User: I have a nanobody and its target, a bacterial cytoplasmic protein.

Target: MTATITEKDREMARRCVECPVCTRARRKQRGVIFWFVKAIEDGLCPYCQAYERVYGRKAHEPEPRQP

Starting design: EVQLLESGGGEVQPGGSLRLSCAASGFTSSIILYSWYRQAPGKQREWVSTIASNGPTLYAESVKGRFTISRDNAKNTLYLQMSSLRAEDTAVYYCAANTDGEDGDYYSDANYVDYWGQGTLVTVKP

A model of the two together, with the target as the first chain:
Amino acid sequence: MTATITEKDREMARRCVECPVCTRARRKQRGVIFWFVKAIEDGLCPYCQAYERVYGRKAHEPEPRQP
Amino acid sequence: EVQLLESGGGEVQPGGSLRLSCAASGFTSSIILYSWYRQAPGKQREWVSTIASNGPTLYAESVKGRFTISRDNAKNTLYLQMSSLRAEDTAVYYCAANTDGEDGDYYSDANYVDYWGQGTLVTVKP
């Protein structure tokens, strides 16, 4: 489905970017917070779902870095 | 001193209900993840439920639909409402917390939990 990314999608994704739970998961890549984000991101967290729609990666994945 | 103190355990008949509480005190960093774990005699500690500071909850399959995790931010207190209790729910229940700070980093946490409580016993009588 080629859905248009809405302004609400961007706002919700921004909340995931700023969320301390998701930020800890992206930074640490291990531990219970990382496990928790992986467990909820696909079906239980609409902010994580919006993050994936906007950025094309899962909420738990590390932020891209320059080579 | 950082402390997680569980209460509300006791004996209950099958099908009964209990509400566990976990009072958090002494934390200098914000708690961002609260969890309940349990350990039955002779078994490994198992995860029960988790609630994040921003609201999402997750439950072990064995307790979905029967247990509800919640928290009261003003009181710094975590709850576990247990209903439809069964004999296999008999265990010591532990409160667990992860914080926003660097305290309890990955080298000091074998299970990646920053802080543990001392436990409260729940017994479901036959």

How does the nanobody sit?

Reply: All structures and binding changes here are predictions, not measurements. Numbering is sequential along each chain, without an antibody scheme.

The nanobody covers a largely helical site. In CDR1, I32 and L33 meet the target's P20, V21, V32, I33 and F36. CDR2 surrounds target F36 and reaches I40, while framework W47 rests against target W35. In CDR3, E102 and D105 form salt bridges with basic target residues.

User: What does D105Y do?

Reply: D105 pairs with target K28. With tyrosine, predicted affinity is about unchanged. The ring only grazes target R30, and binder E102 loses its salt bridges, but binder D103 picks up target K28, perhaps compensating. The start remains the parent sequence, on which mutations are made.

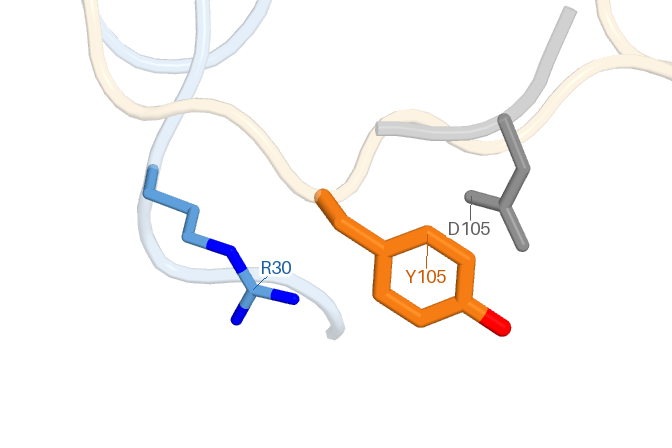
D105Y near target R30, old binder overlaid on the new pose, with the old side chain gray, the new orange and target residues blue. These views use one predicted model apiece and draw its polar contacts as dashes; some don't hold up in repeat predictions, and the text doesn't count them.

User: And T57L+L58Y+Y112F?

Reply: In CDR2, L58 lies against target W35, F36 and I40, while T57 brushes I40 and L44. CDR3's Y112 skims target G31 and V32. This design is less likely to bind, by the model, and has no reliable placement. Tyrosine may crowd position 58, though no mutation is isolated.

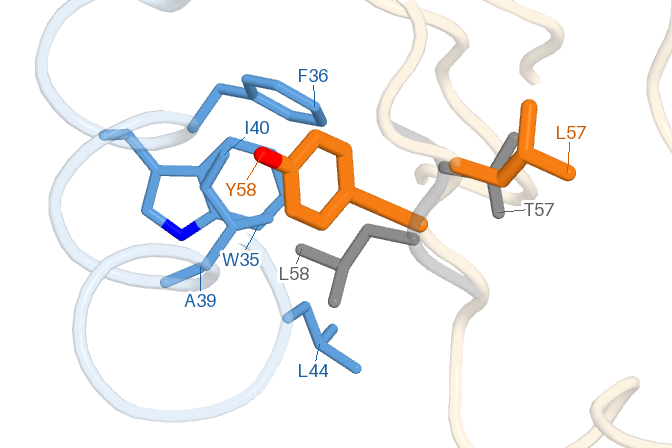
L58Y and T57L on the earlier pose, near target W35, F36 and I40.

User: What about I32M+S53I+G101D?

Reply: I32 contacts target P20, V21 and I33; S53 in CDR2 just reaches target V21, and G101 in CDR3 grazes target R24. Predicted affinity increases, making this the parent sequence. M32 keeps the same partners, I53 settles against V21, and D101 forms a backbone hydrogen bond with R24, although binder E102 loses target R27. Both nonpolar burial and the hydrogen bond may contribute.

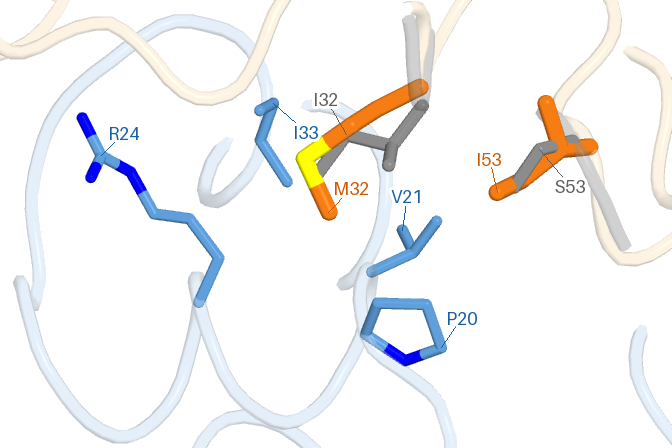
I32M and S53I with target P20, V21, R24 and I33.

User: How does D109F fare?

Reply: CDR3's D109 lightly contacts target V32 and W35. The predicted effect is negative. F109 finds no lasting partner, and binder P56 loses target C45. The mutation may leave a greasy ring exposed for no return.

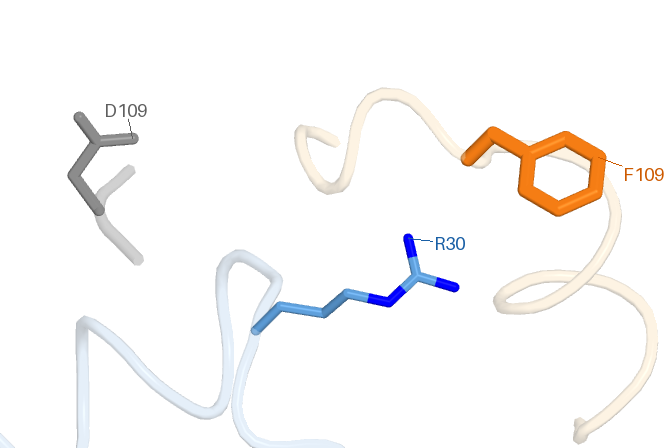
D109F near target R30, old binder overlaid on the new pose.

User: And N54P+D105L+Y112F?

Reply: CDR2's N54 meets target C19, D105 now pairs with target R24 and K28 and touches R30, and Y112 skims target V32. Predicted affinity decreases, with no dependable pose. Lost charge pairing or a loop constrained by proline could be responsible.

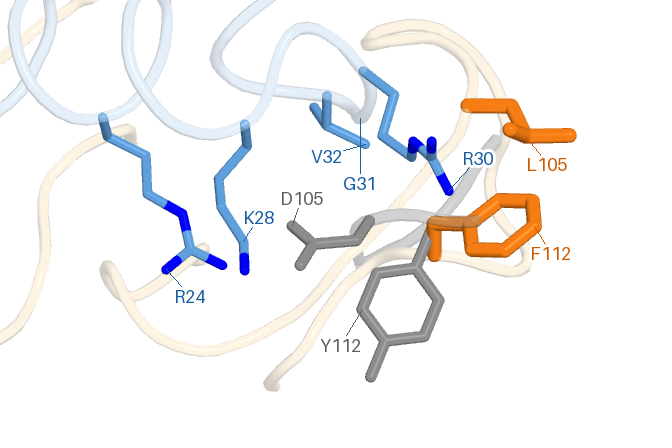
D105L and Y112F on the earlier pose, near target R24, K28, R30 and V32.

User: What happens with M32F?

Reply: M32 nestles against target P20, V21 and I33. By the model, the design is less likely to bind. Phenylalanine keeps those contacts and adds target R24, so contacts alone don't explain it. A rigid ring may fit less comfortably than an aliphatic chain.

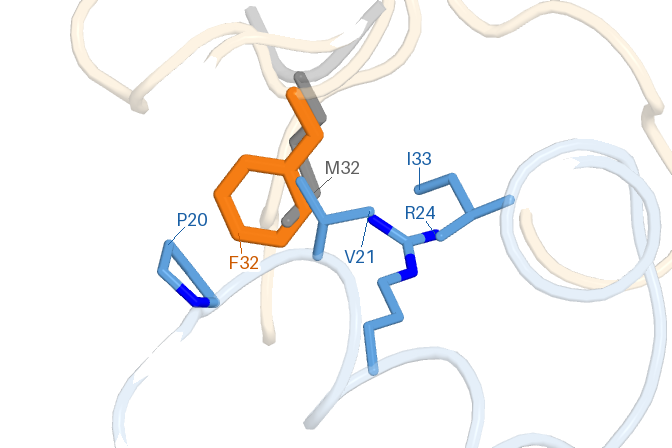
M32F with target P20, V21, R24 and I33.

User: And A52V?

Reply: A52 in CDR2 sits against target F36. Predicted affinity decreases sharply, and the nanobody cannot be placed with confidence. There is probably no room for a branched side chain so close to the ring.

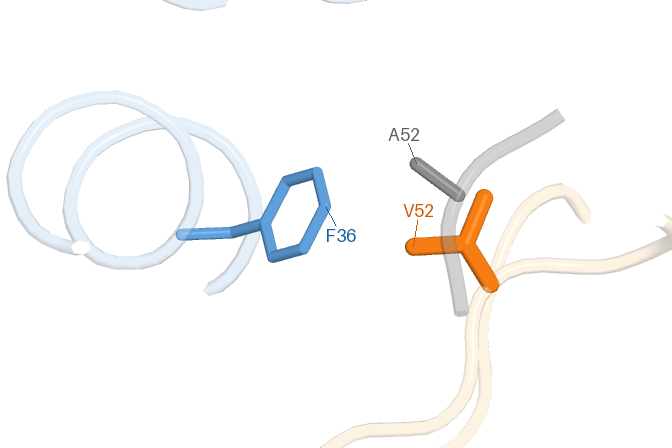
A52V beside target F36.

User: What about P56A+G104F+D105L?

Reply: CDR2's P56 contacts target F36, I40 and C45. In CDR3, G104 grazes target G31 and V32, and D105 pairs with target R24 and K28. The predicted effect is strongly negative, leaving no trustworthy pose. Reduced packing, lost glycine flexibility and lost charge are all plausible causes.

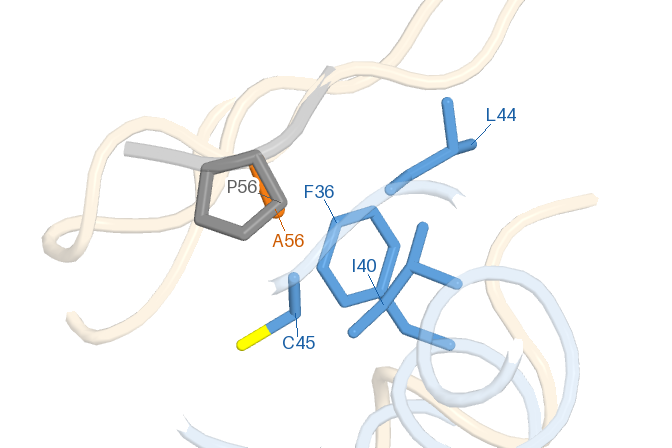
P56A on the earlier pose, near target F36, I40, L44 and C45.

User: How about M32Y+N54D+E102S?

Reply: M32 meets target P20, V21 and I33, N54 touches target C19, and E102 pairs with target K28. This design is far less likely to bind, by the model, and its placement is uncertain. A polar ring or a new charge may suit those nonpolar target residues poorly.

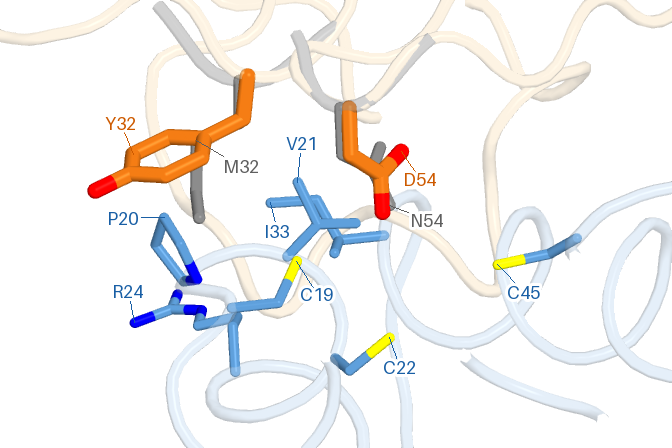
M32Y and N54D on the earlier pose, near target C19, P20, V21 and I33.

User: And E102S alone?

Reply: It removes the same salt bridge to target K28. Predicted affinity increases, and this becomes the parent sequence. S102 makes a backbone hydrogen bond with K28 and rests against target V32. Binder D101 gains a salt bridge to target R24 and a backbone hydrogen bond with K28, while binder D100 trades its R24 salt bridge for a backbone hydrogen bond. The smaller residue seems to let the loop settle closer. The previous loss therefore probably involved M32Y, N54D or both.

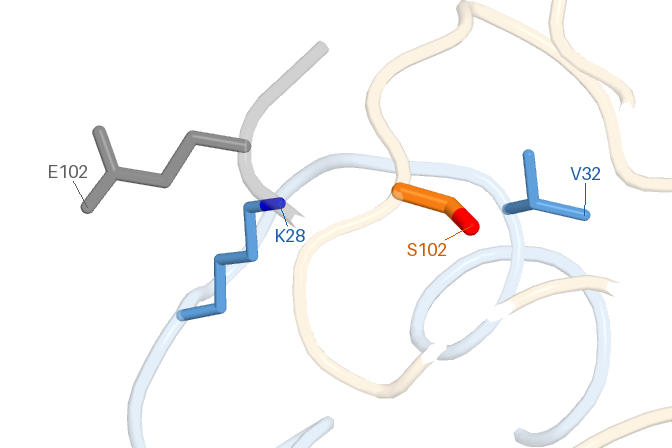
E102S with target K28 and V32, old binder overlaid on the new pose.

User: What does P56W+T99F+Y107M do?

Reply: P56 contacts target F36, I40 and C45. In CDR3, T99 brushes target I33, and Y107 lies against target W35, F36 and A39. The predicted effect is strongly negative. W56 additionally reaches target C22, Y47 and C48, but F99 stays peripheral, M107 has no stable contact, and binder D101 loses its salt bridge to target R24. Losing the ring at 107 or overfilling 56 could outweigh the added reach.

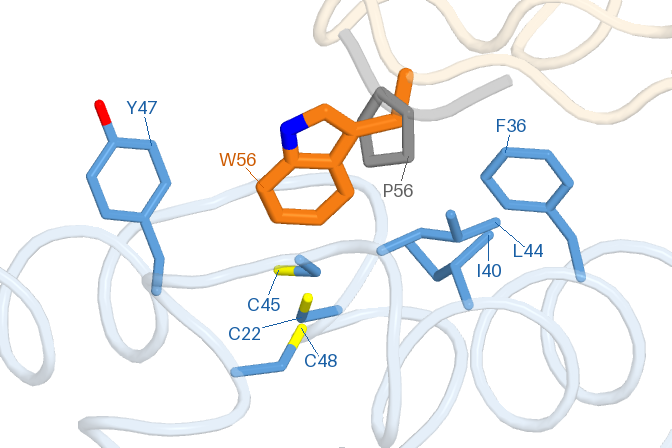
P56W among target C22, F36, I40, C45, Y47 and C48.

User: And P56I+T57Y+Y107F?

Reply: P56 and Y107 have those same partners, and T57 skims target F36, I40 and L44. By the model, this design is more likely to bind, so it becomes the parent sequence. I56 adds target L44, which Y57 only grazes, and F107 retains target F36 and A39. Elsewhere, binder M32 reaches target R24, binder S102 bonds backbone to backbone with target V32, and binder D103 pairs with target K28. Isoleucine may fill the hydrophobic patch well, but its share cannot be separated.

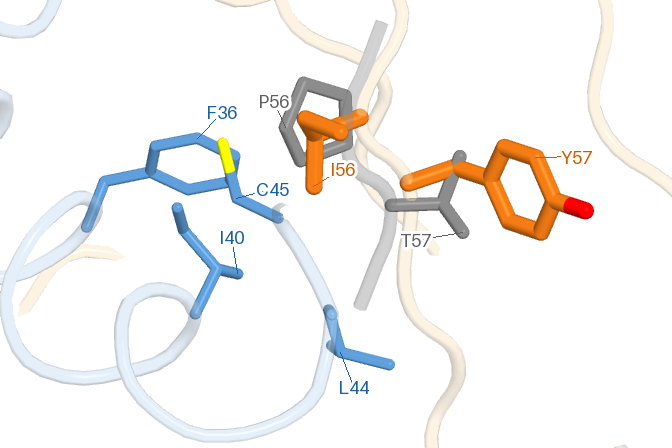
P56I and T57Y with target F36, I40, L44 and C45.

User: What about M32A+D101F+D103Y?

Reply: M32 covers target P20, V21, R24 and I33. Both aspartates pair with target K28, and D101 also with R24. Predicted affinity decreases greatly, and no convincing pose emerges. Stripping nonpolar packing and charge pairing together is a likely cause.

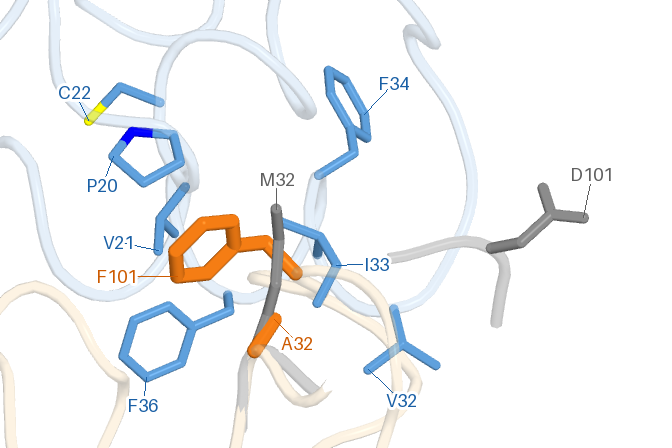
D101F and M32A on the earlier pose, near target P20, V21, V32 and I33.

User: How does I53S+I56P+F107Y fare?

Reply: These restore starting residues where I53 meets target V21, I56 meets target F36, I40, L44 and C45, and F107 meets target F36 and A39. The predicted effect is large and negative. S53 hardly reaches V21 and P56 loses F36 and L44, although Y107 regains target W35. Thinner CDR2 packing may be responsible, along with contacts lost by binder M32, N98 and D101.

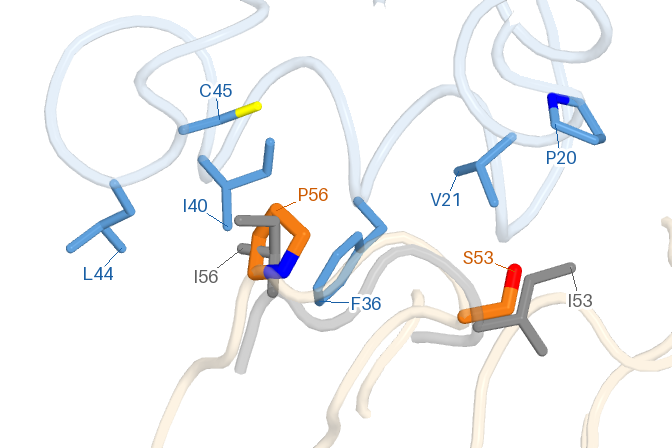
I56P and I53S with target V21, F36, I40, L44 and C45.

User: And D101E+D103K+Y106N?

Reply: D101 pairs with target R24 and K28, D103 with K28, and CDR3's Y106 brushes target V32 and W35. Predicted affinity holds about level, and the parent sequence stays. E101 keeps only R24, while K103 and N106 make glancing contacts. The salt bridges to K28 appear dispensable here.

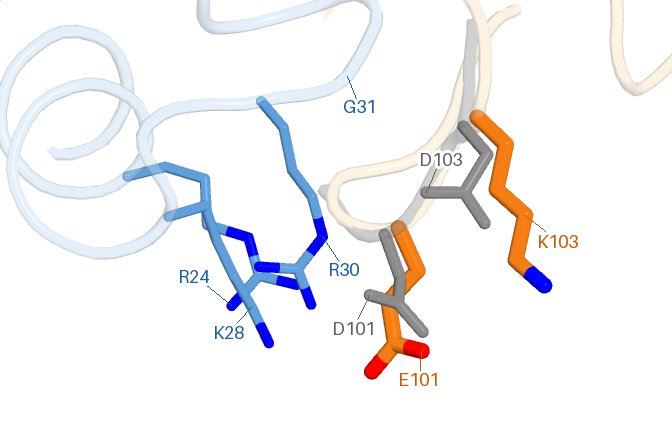
D101E and D103K with target R24, K28, R30 and G31.

User: What does S108T do?

Reply: S108 in CDR3 has no persistent target contact. The predicted effect is neutral, and the mutation is not kept. Threonine finds no partner either, which probably explains the indifference.

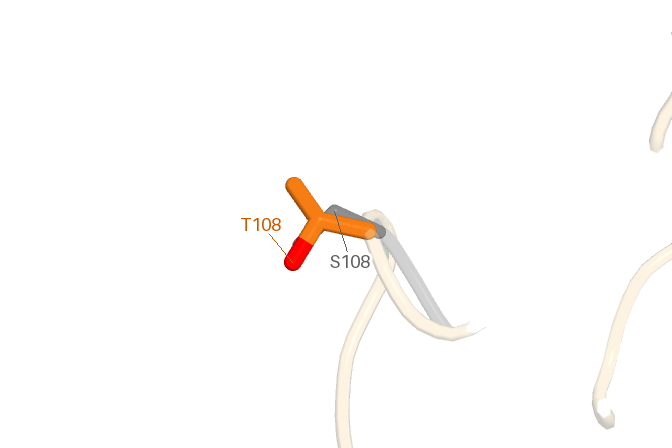
S108T, with no target residue close enough to draw.

User: Which design is best overall, and what does this target want?

Reply: The best carries I32M+S53I+P56I+T57Y+G101D+E102S+Y107F. It is far more likely to bind than the start, by the model, although confidence in its interface is only moderate.

Final design: EVQLLESGGGEVQPGGSLRLSCAASGFTSSIMLYSWYRQAPGKQREWVSTIAINGIYLYAESVKGRFTISRDNAKNTLYLQMSSLRAEDTAVYYCAANTDDSDGDYFSDANYVDYWGQGTLVTVKP

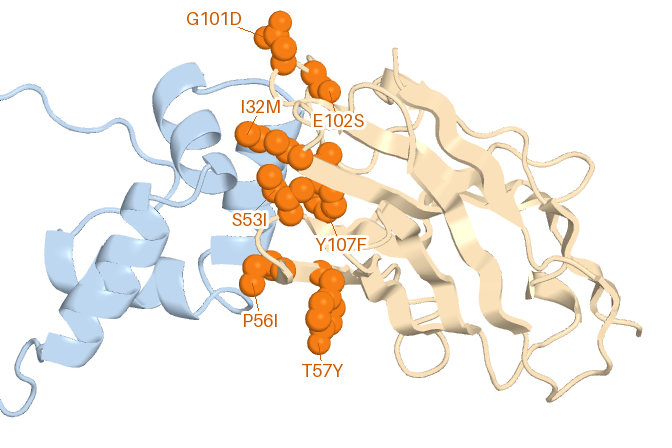
The final complex, target pale blue and binder pale orange, with side chains changed from the start as orange spheres.

The predictions favor closely fitted hydrophobic side chains on two patches. Binder M32 and I53 cover the area around target V21. Binder L33, I56, L58 and aromatic F107 surround target F36, with a small alanine at binder position 52. Several of these arrived in combination, so their individual value is inferred.

Alongside them, the predictions favor an acidic residue at binder position 101 facing target R24, and a small serine at 102 allowing backbone hydrogen bonds with target K28 and V32. Salt bridges to K28 seem less important.

In the binder, they argue against a ring at 32, branching at 52 and phenylalanine at 109, and less certainly against tryptophan at 56 or losing the ring at 107. Touching more of the target does not by itself raise predicted affinity.